# Shaping an antibody against FtsH

Target sequence: MASESNGRKVDYSTFLQEVNNDQVREARINGREINVTKKDSNRYTTYIPVQDPKLLDNLLTKNVKVVGEPPEEPLEHHHHHH

Starting antibody Fv: VH: QVQLVQSGAEVKKPGASVKVSCKASGYTSTGDQTNWVRQAPGQGLEWMGLILPYNGNTNYAQKLQGRVTMTTDTSTSTAYMELRSLRSDDTAVYYCAREDYDTDNIYWGQGTLVTVSS VL: DIQMTQSPSSLSASVGDRVTITCKASQNINGGLGWYQQKPGKAPKRLIYSGSSLQSGVPSRFSGSGSGTEFTLTISNLQPEDFATYYCQQTHNNIYTFGQGTKLEIK

Modelled complex:
Amino acid sequence: MASESNGRKVDYSTFLQEVNNDQVREARINGREINVTKKDSNRYTTYIPVQDPKLLDNLLTKNVKVVGEPPEEPLEHHHHHH
Amino acid sequence: QVQLVQSGAEVKKPGASVKVSCKASGYTSTGDQTNWVRQAPGQGLEWMGLILPYNGNTNYAQKLQGRVTMTTDTSTSTAYMELRSLRSDDTAVYYCAREDYDTDNIYWGQGTLVTVSS
Amino acid sequence: DIQMTQSPSSLSASVGDRVTITCKASQNINGGLGWYQQKPGKAPKRLIYSGSSLQSGVPSRFSGSGSGTEFTLTISNLQPEDFATYYCQQTHNNIYTFGQGTKLEIK
């Protein structure tokens, strides 16, 4: 099942600044992809460029709701029905 | 169902202070931010600031920095906005507006008219 | 502060028309933009959030588009109840800013 993206991408550094500024409400993490919801209901996607071992602690310190998402199944052929 | 109810209209003299309340009901989240917005007669909307209920942190419009204080009382689900050193150009309808995370909506209070006259 | 400039300041249109209102931001706001409708004597109502997301209960004749610094509200098939003042608001940074408003009058 594919999740709908907001279509907009934002740099990881901007995401971290927004977390630090109390602007982020929720981070849904799927591997290196983070689907972000801000406190004003804005949504975007960001990508972790390298491992960030401080990320989870920073999110929890800033009261961000963190949701892990399992990877999607790699095959989407069952969604075409052709 | 989400509802925001504000305190009643006020008439003030220049130099006084006003404190407007905004009571929320029906919200399921306690972390949603509350904005304050004012509108002078015949004018557009002016954002004044916001407060985060979970930690009390605020951001204020630069022109109001030093004159405005926003607070919350989480036990009563009430937000407050205090504006000090009132001037005639502070005459406006003052609105609270709070995001609702569960519905991606923003809900508004009914507005509070504050009149500043000599 | 990020300045938001709306155009036009006012316009008149007929029922059934398609109208367009533009907001320009003084810097990239990464899609952090809402569109509001306000009728006289009432609180504003958000129509569009996150640049293009339609609020629940808002008719699909309203749409938002744009990115970066330029954003557009389009009202197709204009109805009598669409007579109102419209505002954009950026919510990208810690200091939010409204545009000056656009008054839409029905001929």

The target comes from FtsH, an ATP-dependent zinc metalloprotease of Enterobacteriaceae. The site centers on the stretch from Lys38 to Tyr44, with Arg8, Asp22 and Arg25 among its charged neighbors.

All structures and binding changes here are computed, and none is confirmed by measurement. Antibody residues are marked VH or VL and numbered sequentially along each chain; unmarked residues are the target's. Each step mutates the template, the best design so far.

## Around Asp22 and Asp40

Would VH Tyr54Leu + VH Asn55Asp + VL Tyr49Gly make the binder better? Probably not; it looks far worse, with no reliable pose. Leucine cannot reproduce VH Tyr54's hydrogen bonds to Asp22 and the Lys62 backbone, and glycine removes the ring resting on Ser41. VH Asp55 may also repel Asp22.

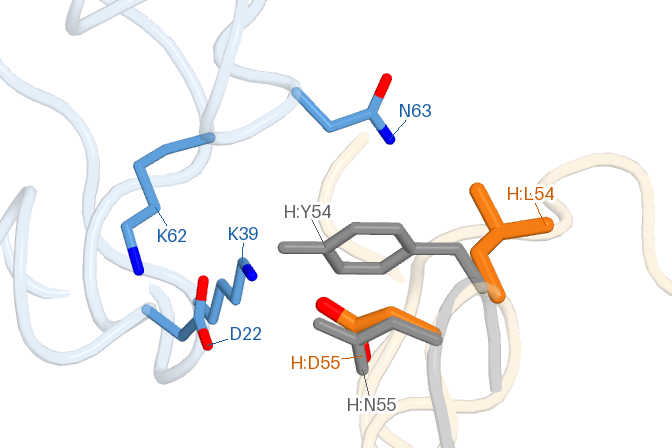
VH Tyr54Leu + VH Asn55Asp overlaid on the template's pose near Asp22 and Lys62, with old side chains gray, new ones orange and target residues blue. In every panel, a dashed line is a polar contact in that particular model; the discussion ignores those that don't recur across predictions.

VH Asp32Lys + VH Tyr54Ile + VH Tyr101Phe: keep or toss, binding-wise? Toss; predicted binding worsens sharply, and the placement is uncertain. VH Asp32 has no lasting contact, and phenylalanine retains the ring that VH Tyr101 lays against Arg25. The lost hydrogen bonding of VH Tyr54 is thus a plausible suspect.

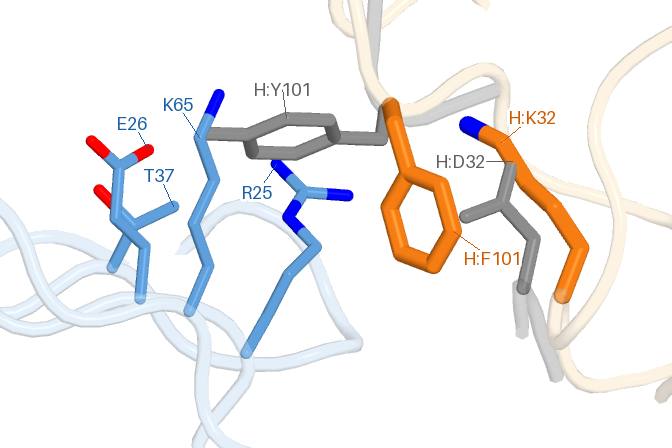
VH Tyr101Phe + VH Asp32Lys overlaid on the template's pose near Arg25 and Glu26.

What happens to binding with VH Asn55Tyr + VL Thr91Ser? It is predicted to fall steeply, and no dependable complex forms. VL Thr91 hydrogen-bonds to Asp40 and Asn42 and packs against Asp40; serine keeps the hydroxyl but lacks the methyl. Tyrosine might crowd Asp22, which VH Asn55 only grazes.

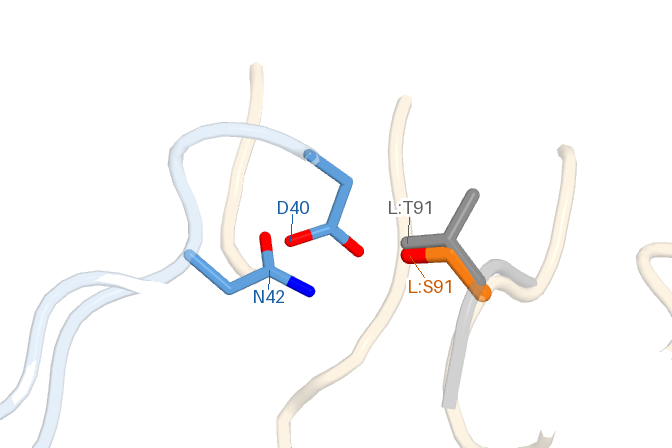
VL Thr91Ser overlaid on the template's pose beside Asp40 and Asn42.

Would VH Asn57Lys + VH Glu99Phe improve the binder? Probably, yes, and this becomes the template. VH Lys57 turns a hydrogen bond to Asp22 into a salt bridge. VH Phe99 gives up a hydrogen bond to Ser41, which VH Asp104 now supplies, and still packs against Asp40. Removing an acid from beside Asp40 may help, though neither mutation is tested alone.

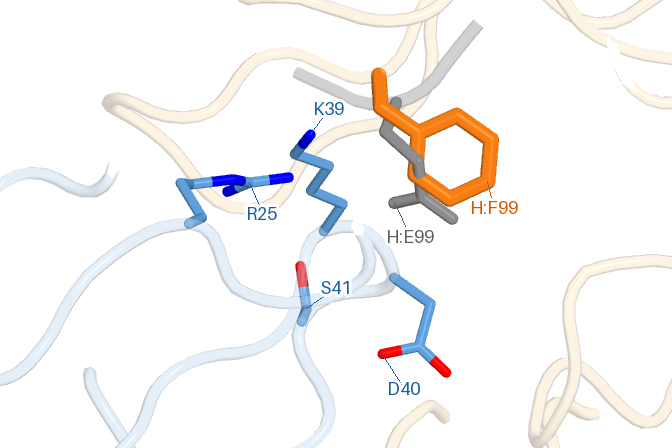
VH Glu99Phe with Lys39, Asp40 and Ser41.

## Around Arg8 and Asn42

VH Tyr54Asn + VL Gly31Asp + VL His92Leu: keep or toss? Toss; expected binding is much weaker, with no trustworthy pose. Asparagine may be too short to reach VH Tyr54's partners, and aspartate adds bulk and charge near Arg8 and Asn42. VL His92 bonds to Gln23 and Lys38 through its backbone, which leucine retains.

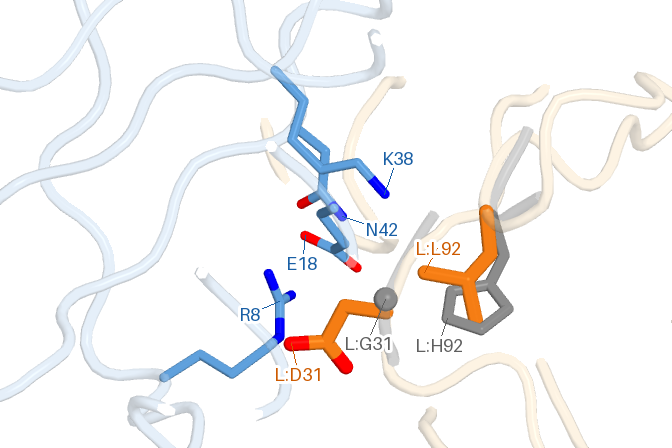
VL His92Leu + VL Gly31Asp overlaid on the template's pose near Arg8, Glu18, Lys38 and Asn42.

What does VL Gly32Phe + VL Ser50Asn do to binding? Predicted binding increases, and both mutations join the template. Where glycine hardly meets the target, the ring packs against Arg8, Glu18, Lys38, Asn42 and Tyr44, apparently filling unused space. VL Asn50 keeps serine's hydrogen bond to the Arg43 backbone and adds bonds to Asn6 and Arg8. The pose shifts, bringing VH Lys57 near the like-charged Lys62.

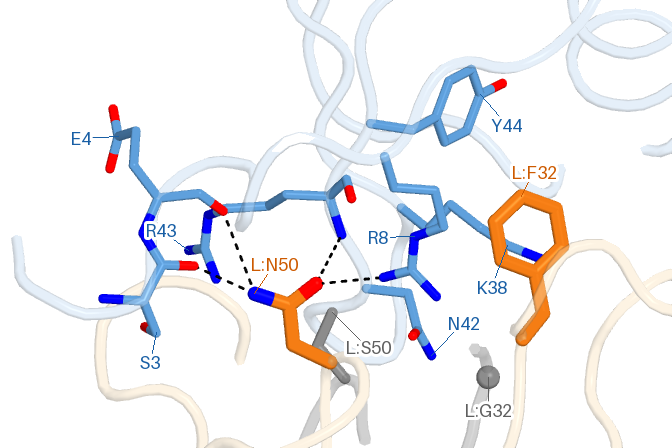
VL Ser50Asn + VL Gly32Phe with Arg8, Lys38, Asn42 and Tyr44.

Would VH Ser29Asp + VH Gly31Phe + VL Gly31Asp help? Probably not; it looks much worse and cannot be placed reliably. Neither VH position has a stable contact, whereas VL Gly31 now bonds to Arg8 through its backbone. An acid seems a natural partner for arginine, but this spot may not accommodate the side chain.

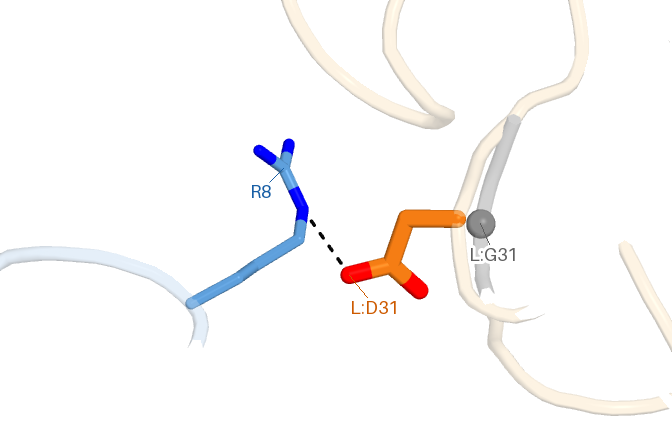
VL Gly31Asp beside Arg8.

VH Asp104Leu + VL Gly31Asp: keep or toss? Toss; modelled binding drops heavily, without a credible pose. Leucine cannot make VH Asp104's salt bridge to Arg43 or its hydrogen bond to Ser41. The recurring VL Gly31Asp could also be responsible.

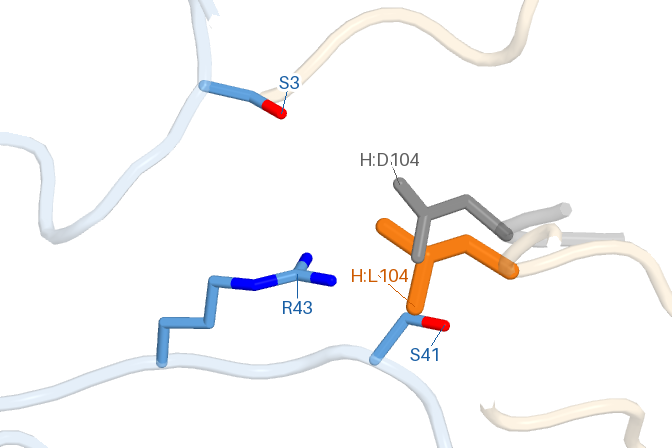
VH Asp104Leu overlaid on the template's pose near Ser41 and Arg43.

How does binding respond to VL Phe32Ile + VL Gly51Ala? It is predicted to decrease greatly, and the pose is unresolved. Branched isoleucine may fit poorly where the flat ring lies against Lys38 and Tyr44. Alanine could also disturb the loop beside VL Asn50.

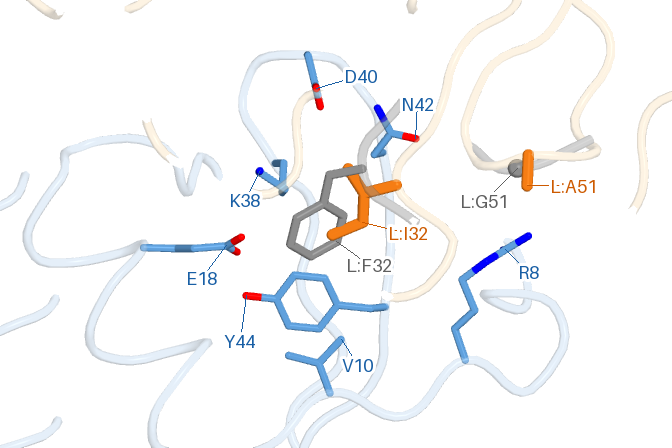
VL Phe32Ile + VL Gly51Ala with Arg8, Lys38, Asn42 and Tyr44.

## Across Arg25, Lys39 and Arg43

Would VH Thr30His + VH Phe99Leu + VH Tyr101Val make the binder better? Probably not; it looks about the same, so the template stays. VH Leu99 still packs against Asp40 but leaves Lys39, which VH Val101 now touches. The tyrosine's contacts with Arg25 go, while VH Asp102 gains a salt bridge there, perhaps compensating. VH His30 has no lasting contact.

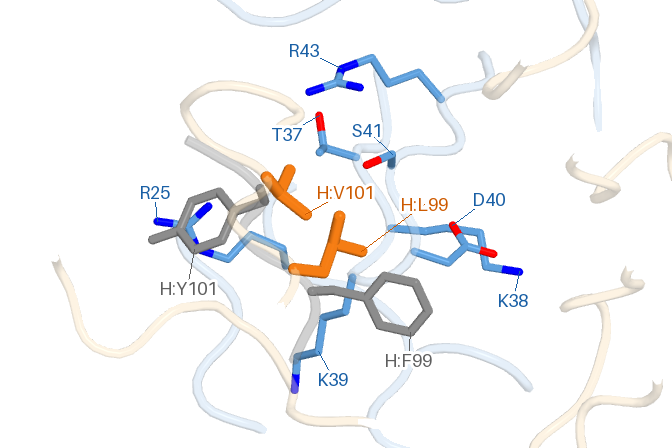
VH Tyr101Val + VH Phe99Leu with Arg25, Lys39, Asp40 and Arg43.

VH Ser29Asp + VH Leu52Thr: keep or toss? Either; predicted binding is essentially unaffected, and the template is retained. VH Asp29, at a previously idle position, forms a salt bridge with Arg25, while threonine loses leucine's packing against Asp22. Gains and losses may cancel.

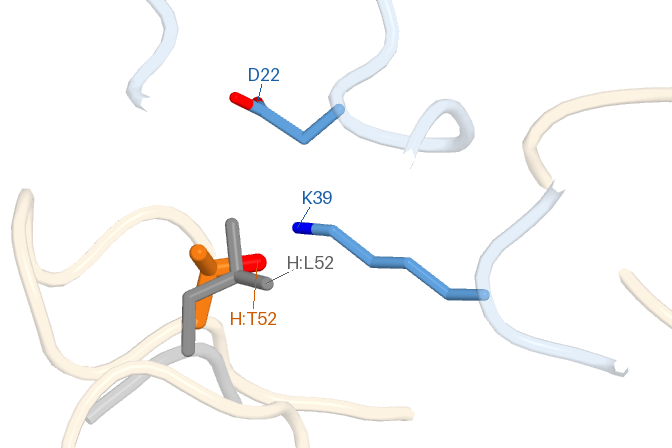
VH Leu52Thr near Asp22 and Lys39.

What happens with VL Phe32Asp + VL Asn50Ser? Predicted binding falls sharply. Aspartate forms salt bridges with Arg8 and Lys38, but sits close to Glu18 and Asp40 and loses most of the ring's packing. Serine drops the bonds to Asn6 and Arg8. Amid such mixed charges, salt bridges seem a poor trade for broad contact.

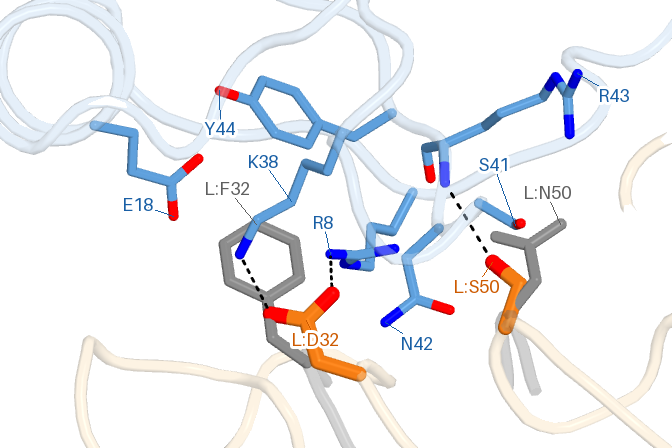
VL Phe32Asp + VL Asn50Ser with Arg8, Glu18, Lys38 and Asn42.

Would VL Asn50Leu + VL Gly51Lys be an improvement? Probably not; it looks far worse, with no convincing pose. Leucine lacks the amide that suits the polar surface around Arg8 and Arg43, and lysine would bring bulk and positive charge close to Arg8.

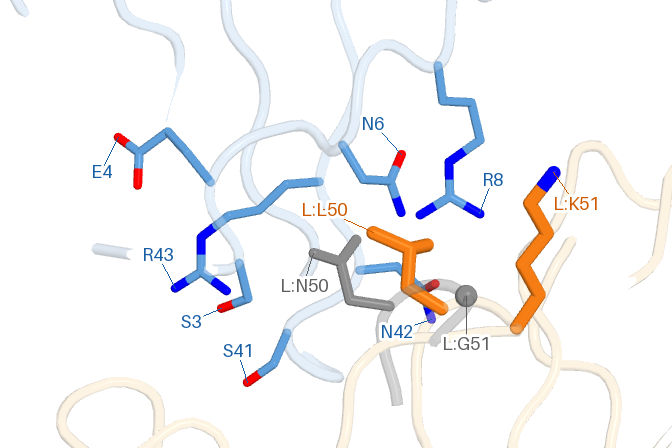
VL Asn50Leu + VL Gly51Lys overlaid on the template's pose near Asn6, Arg8, Asn42 and Arg43.

## From Glu18 to Ser41 and Asn42

VH Ser29Asp + VH Gly31Phe + VL His92Leu: keep or toss? Keep; predicted binding improves, making this the template. Direct contacts do not explain it: neither VH residue holds the target steadily, and leucine, like histidine, only brushes Thr14, Glu18 and Lys38. The effect may be indirect, as VL Asn93 gains contacts with Glu18 and Asn21, and VH Gln33 bonds to Gln23. The same VH pair fared badly with VL Gly31Asp, deepening suspicion of that mutation.

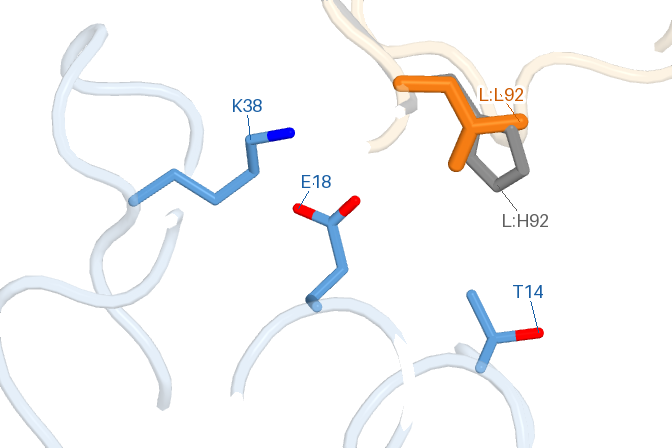
VL His92Leu near Thr14, Glu18 and Lys38.

What does VL Phe32Asp + VL Gly51Ala + VL Asn94Gly do to binding? Expected binding decreases greatly. Aspartate again trades the ring's packing for salt bridges to Arg8 and Lys38, with Glu18 and Asp40 uncomfortably near. Glycine loses VL Asn94's hydrogen bond and packing with Asn21, though its backbone bonds to Gln23. Alanine makes no stable contact.

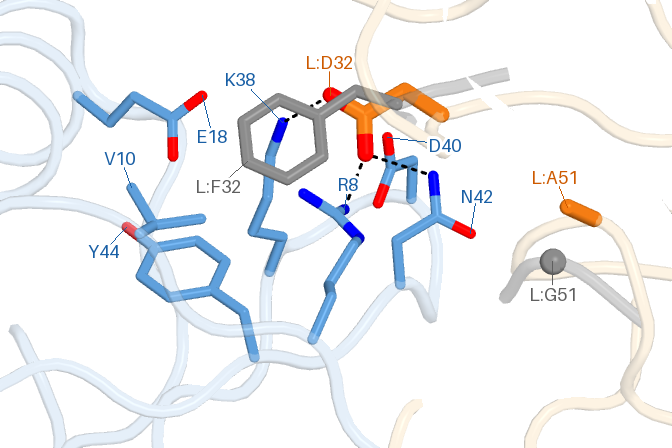
VL Phe32Asp + VL Gly51Ala with Arg8, Glu18, Lys38 and Asp40.

Would VH Tyr54Met + VL Asn50His make the binder better? Probably not; it looks much worse. Methionine packs against Asn63, as the tyrosine does in this template. Histidine keeps the contacts with Asn42 and Arg43 and exchanges Asn6 for Arg8, while VH Asp104 loses its bond to Ser41. These modest changes do not account for so large a drop.

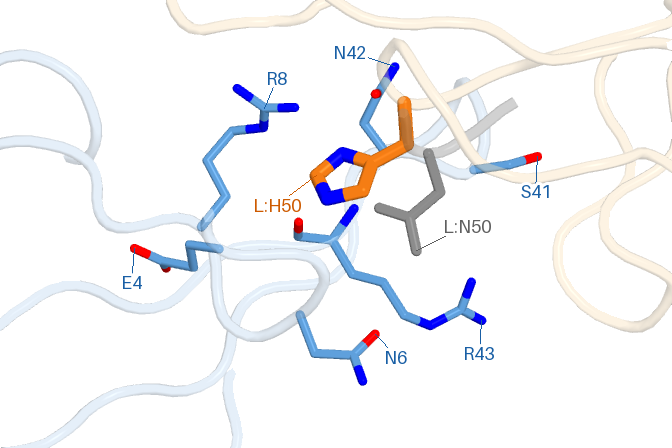
VL Asn50His with Asn6, Arg8, Asn42 and Arg43.

VH Leu52Thr + VH Asp104Leu: keep or toss? Toss; predicted binding worsens greatly. VH Leu104 packs against Ser41 and Arg43 but forfeits the salt bridges to Arg25 and Arg43 and the hydrogen bond to Ser41. Threonine again loses packing against Asp22, but it was tolerated earlier, so the missing acid is the likelier cause.

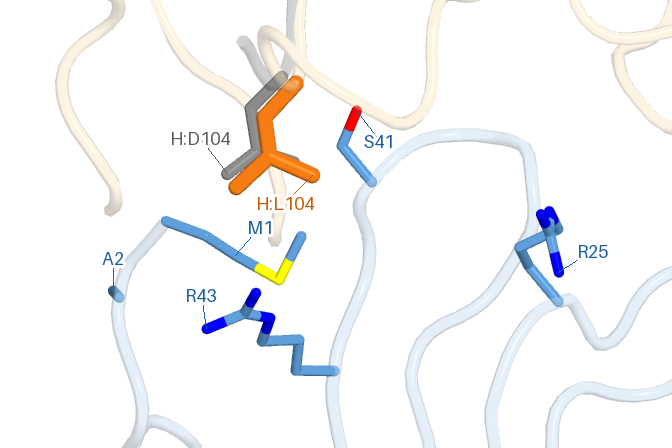
VH Asp104Leu with Arg25, Ser41 and Arg43.

What happens to binding with VL Gly31Glu + VL Leu33Gln + VL Asn50Thr? It is predicted to drop steeply, leaving no reliable pose. An acid again replaces VL Gly31, and shorter, branched threonine may not match asparagine's fit against Asn42 and Arg43. VL Leu33 scarcely touches the target, so glutamine might instead unsettle its own loop.

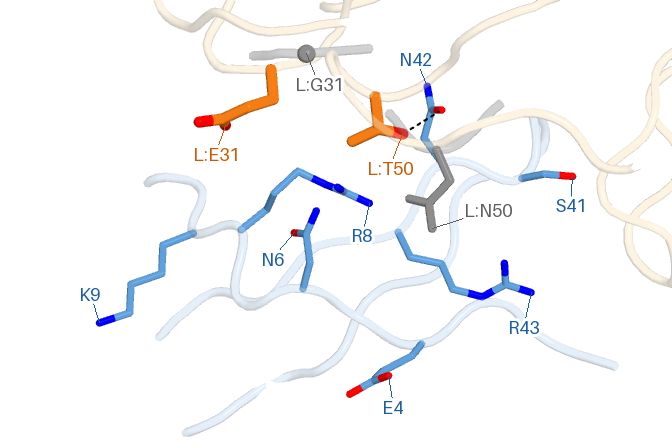
VL Asn50Thr + VL Gly31Glu overlaid on the template's pose near Arg8, Asn42 and Arg43.

## What this target wants

The best design carries VH Ser29Asp + VH Gly31Phe + VH Asn57Lys + VH Glu99Phe + VL Gly32Phe + VL Ser50Asn + VL His92Leu. It is predicted to bind far better than the start, with a confidently modelled interface.

Final sequences: VH: QVQLVQSGAEVKKPGASVKVSCKASGYTDTFDQTNWVRQAPGQGLEWMGLILPYNGKTNYAQKLQGRVTMTTDTSTSTAYMELRSLRSDDTAVYYCARFDYDTDNIYWGQGTLVTVSS VL: DIQMTQSPSSLSASVGDRVTITCKASQNINGFLGWYQQKPGKAPKRLIYNGSSLQSGVPSRFSGSGSGTEFTLTISNLQPEDFATYYCQQTLNNIYTFGQGTKLEIK

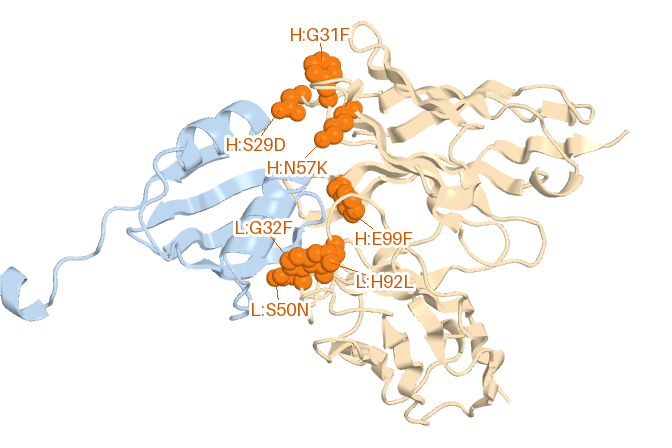
The final complex, with the target pale blue, the antibody pale orange and side chains that differ from the start as orange spheres.

The predictions favor an aromatic ring at VL 32, spanning Val10, Glu18, Lys38, Asn42 and Tyr44, and asparagine at VL 50, against Asn42 and Arg43. They favor an acid at VH 104 for Arg25 and Arg43, and a hydrophobic residue at VH 99 against Asp40. VL Thr91 at Asp40, VL Asn93 and VL Asn94 at Asn21, and VL Tyr96 at Gln23 add hydrogen bonds.

VH 52 and VH 101 appear more forgiving. VH Lys57 arrives in a favorable pair, but its salt bridge to Asp22 does not persist.

The predictions argue against acids at VL 31 or VL 32, leucine at VH 104, and replacing VH Tyr54 or VL Asn50. Because every step combines mutations, these preferences remain inferences.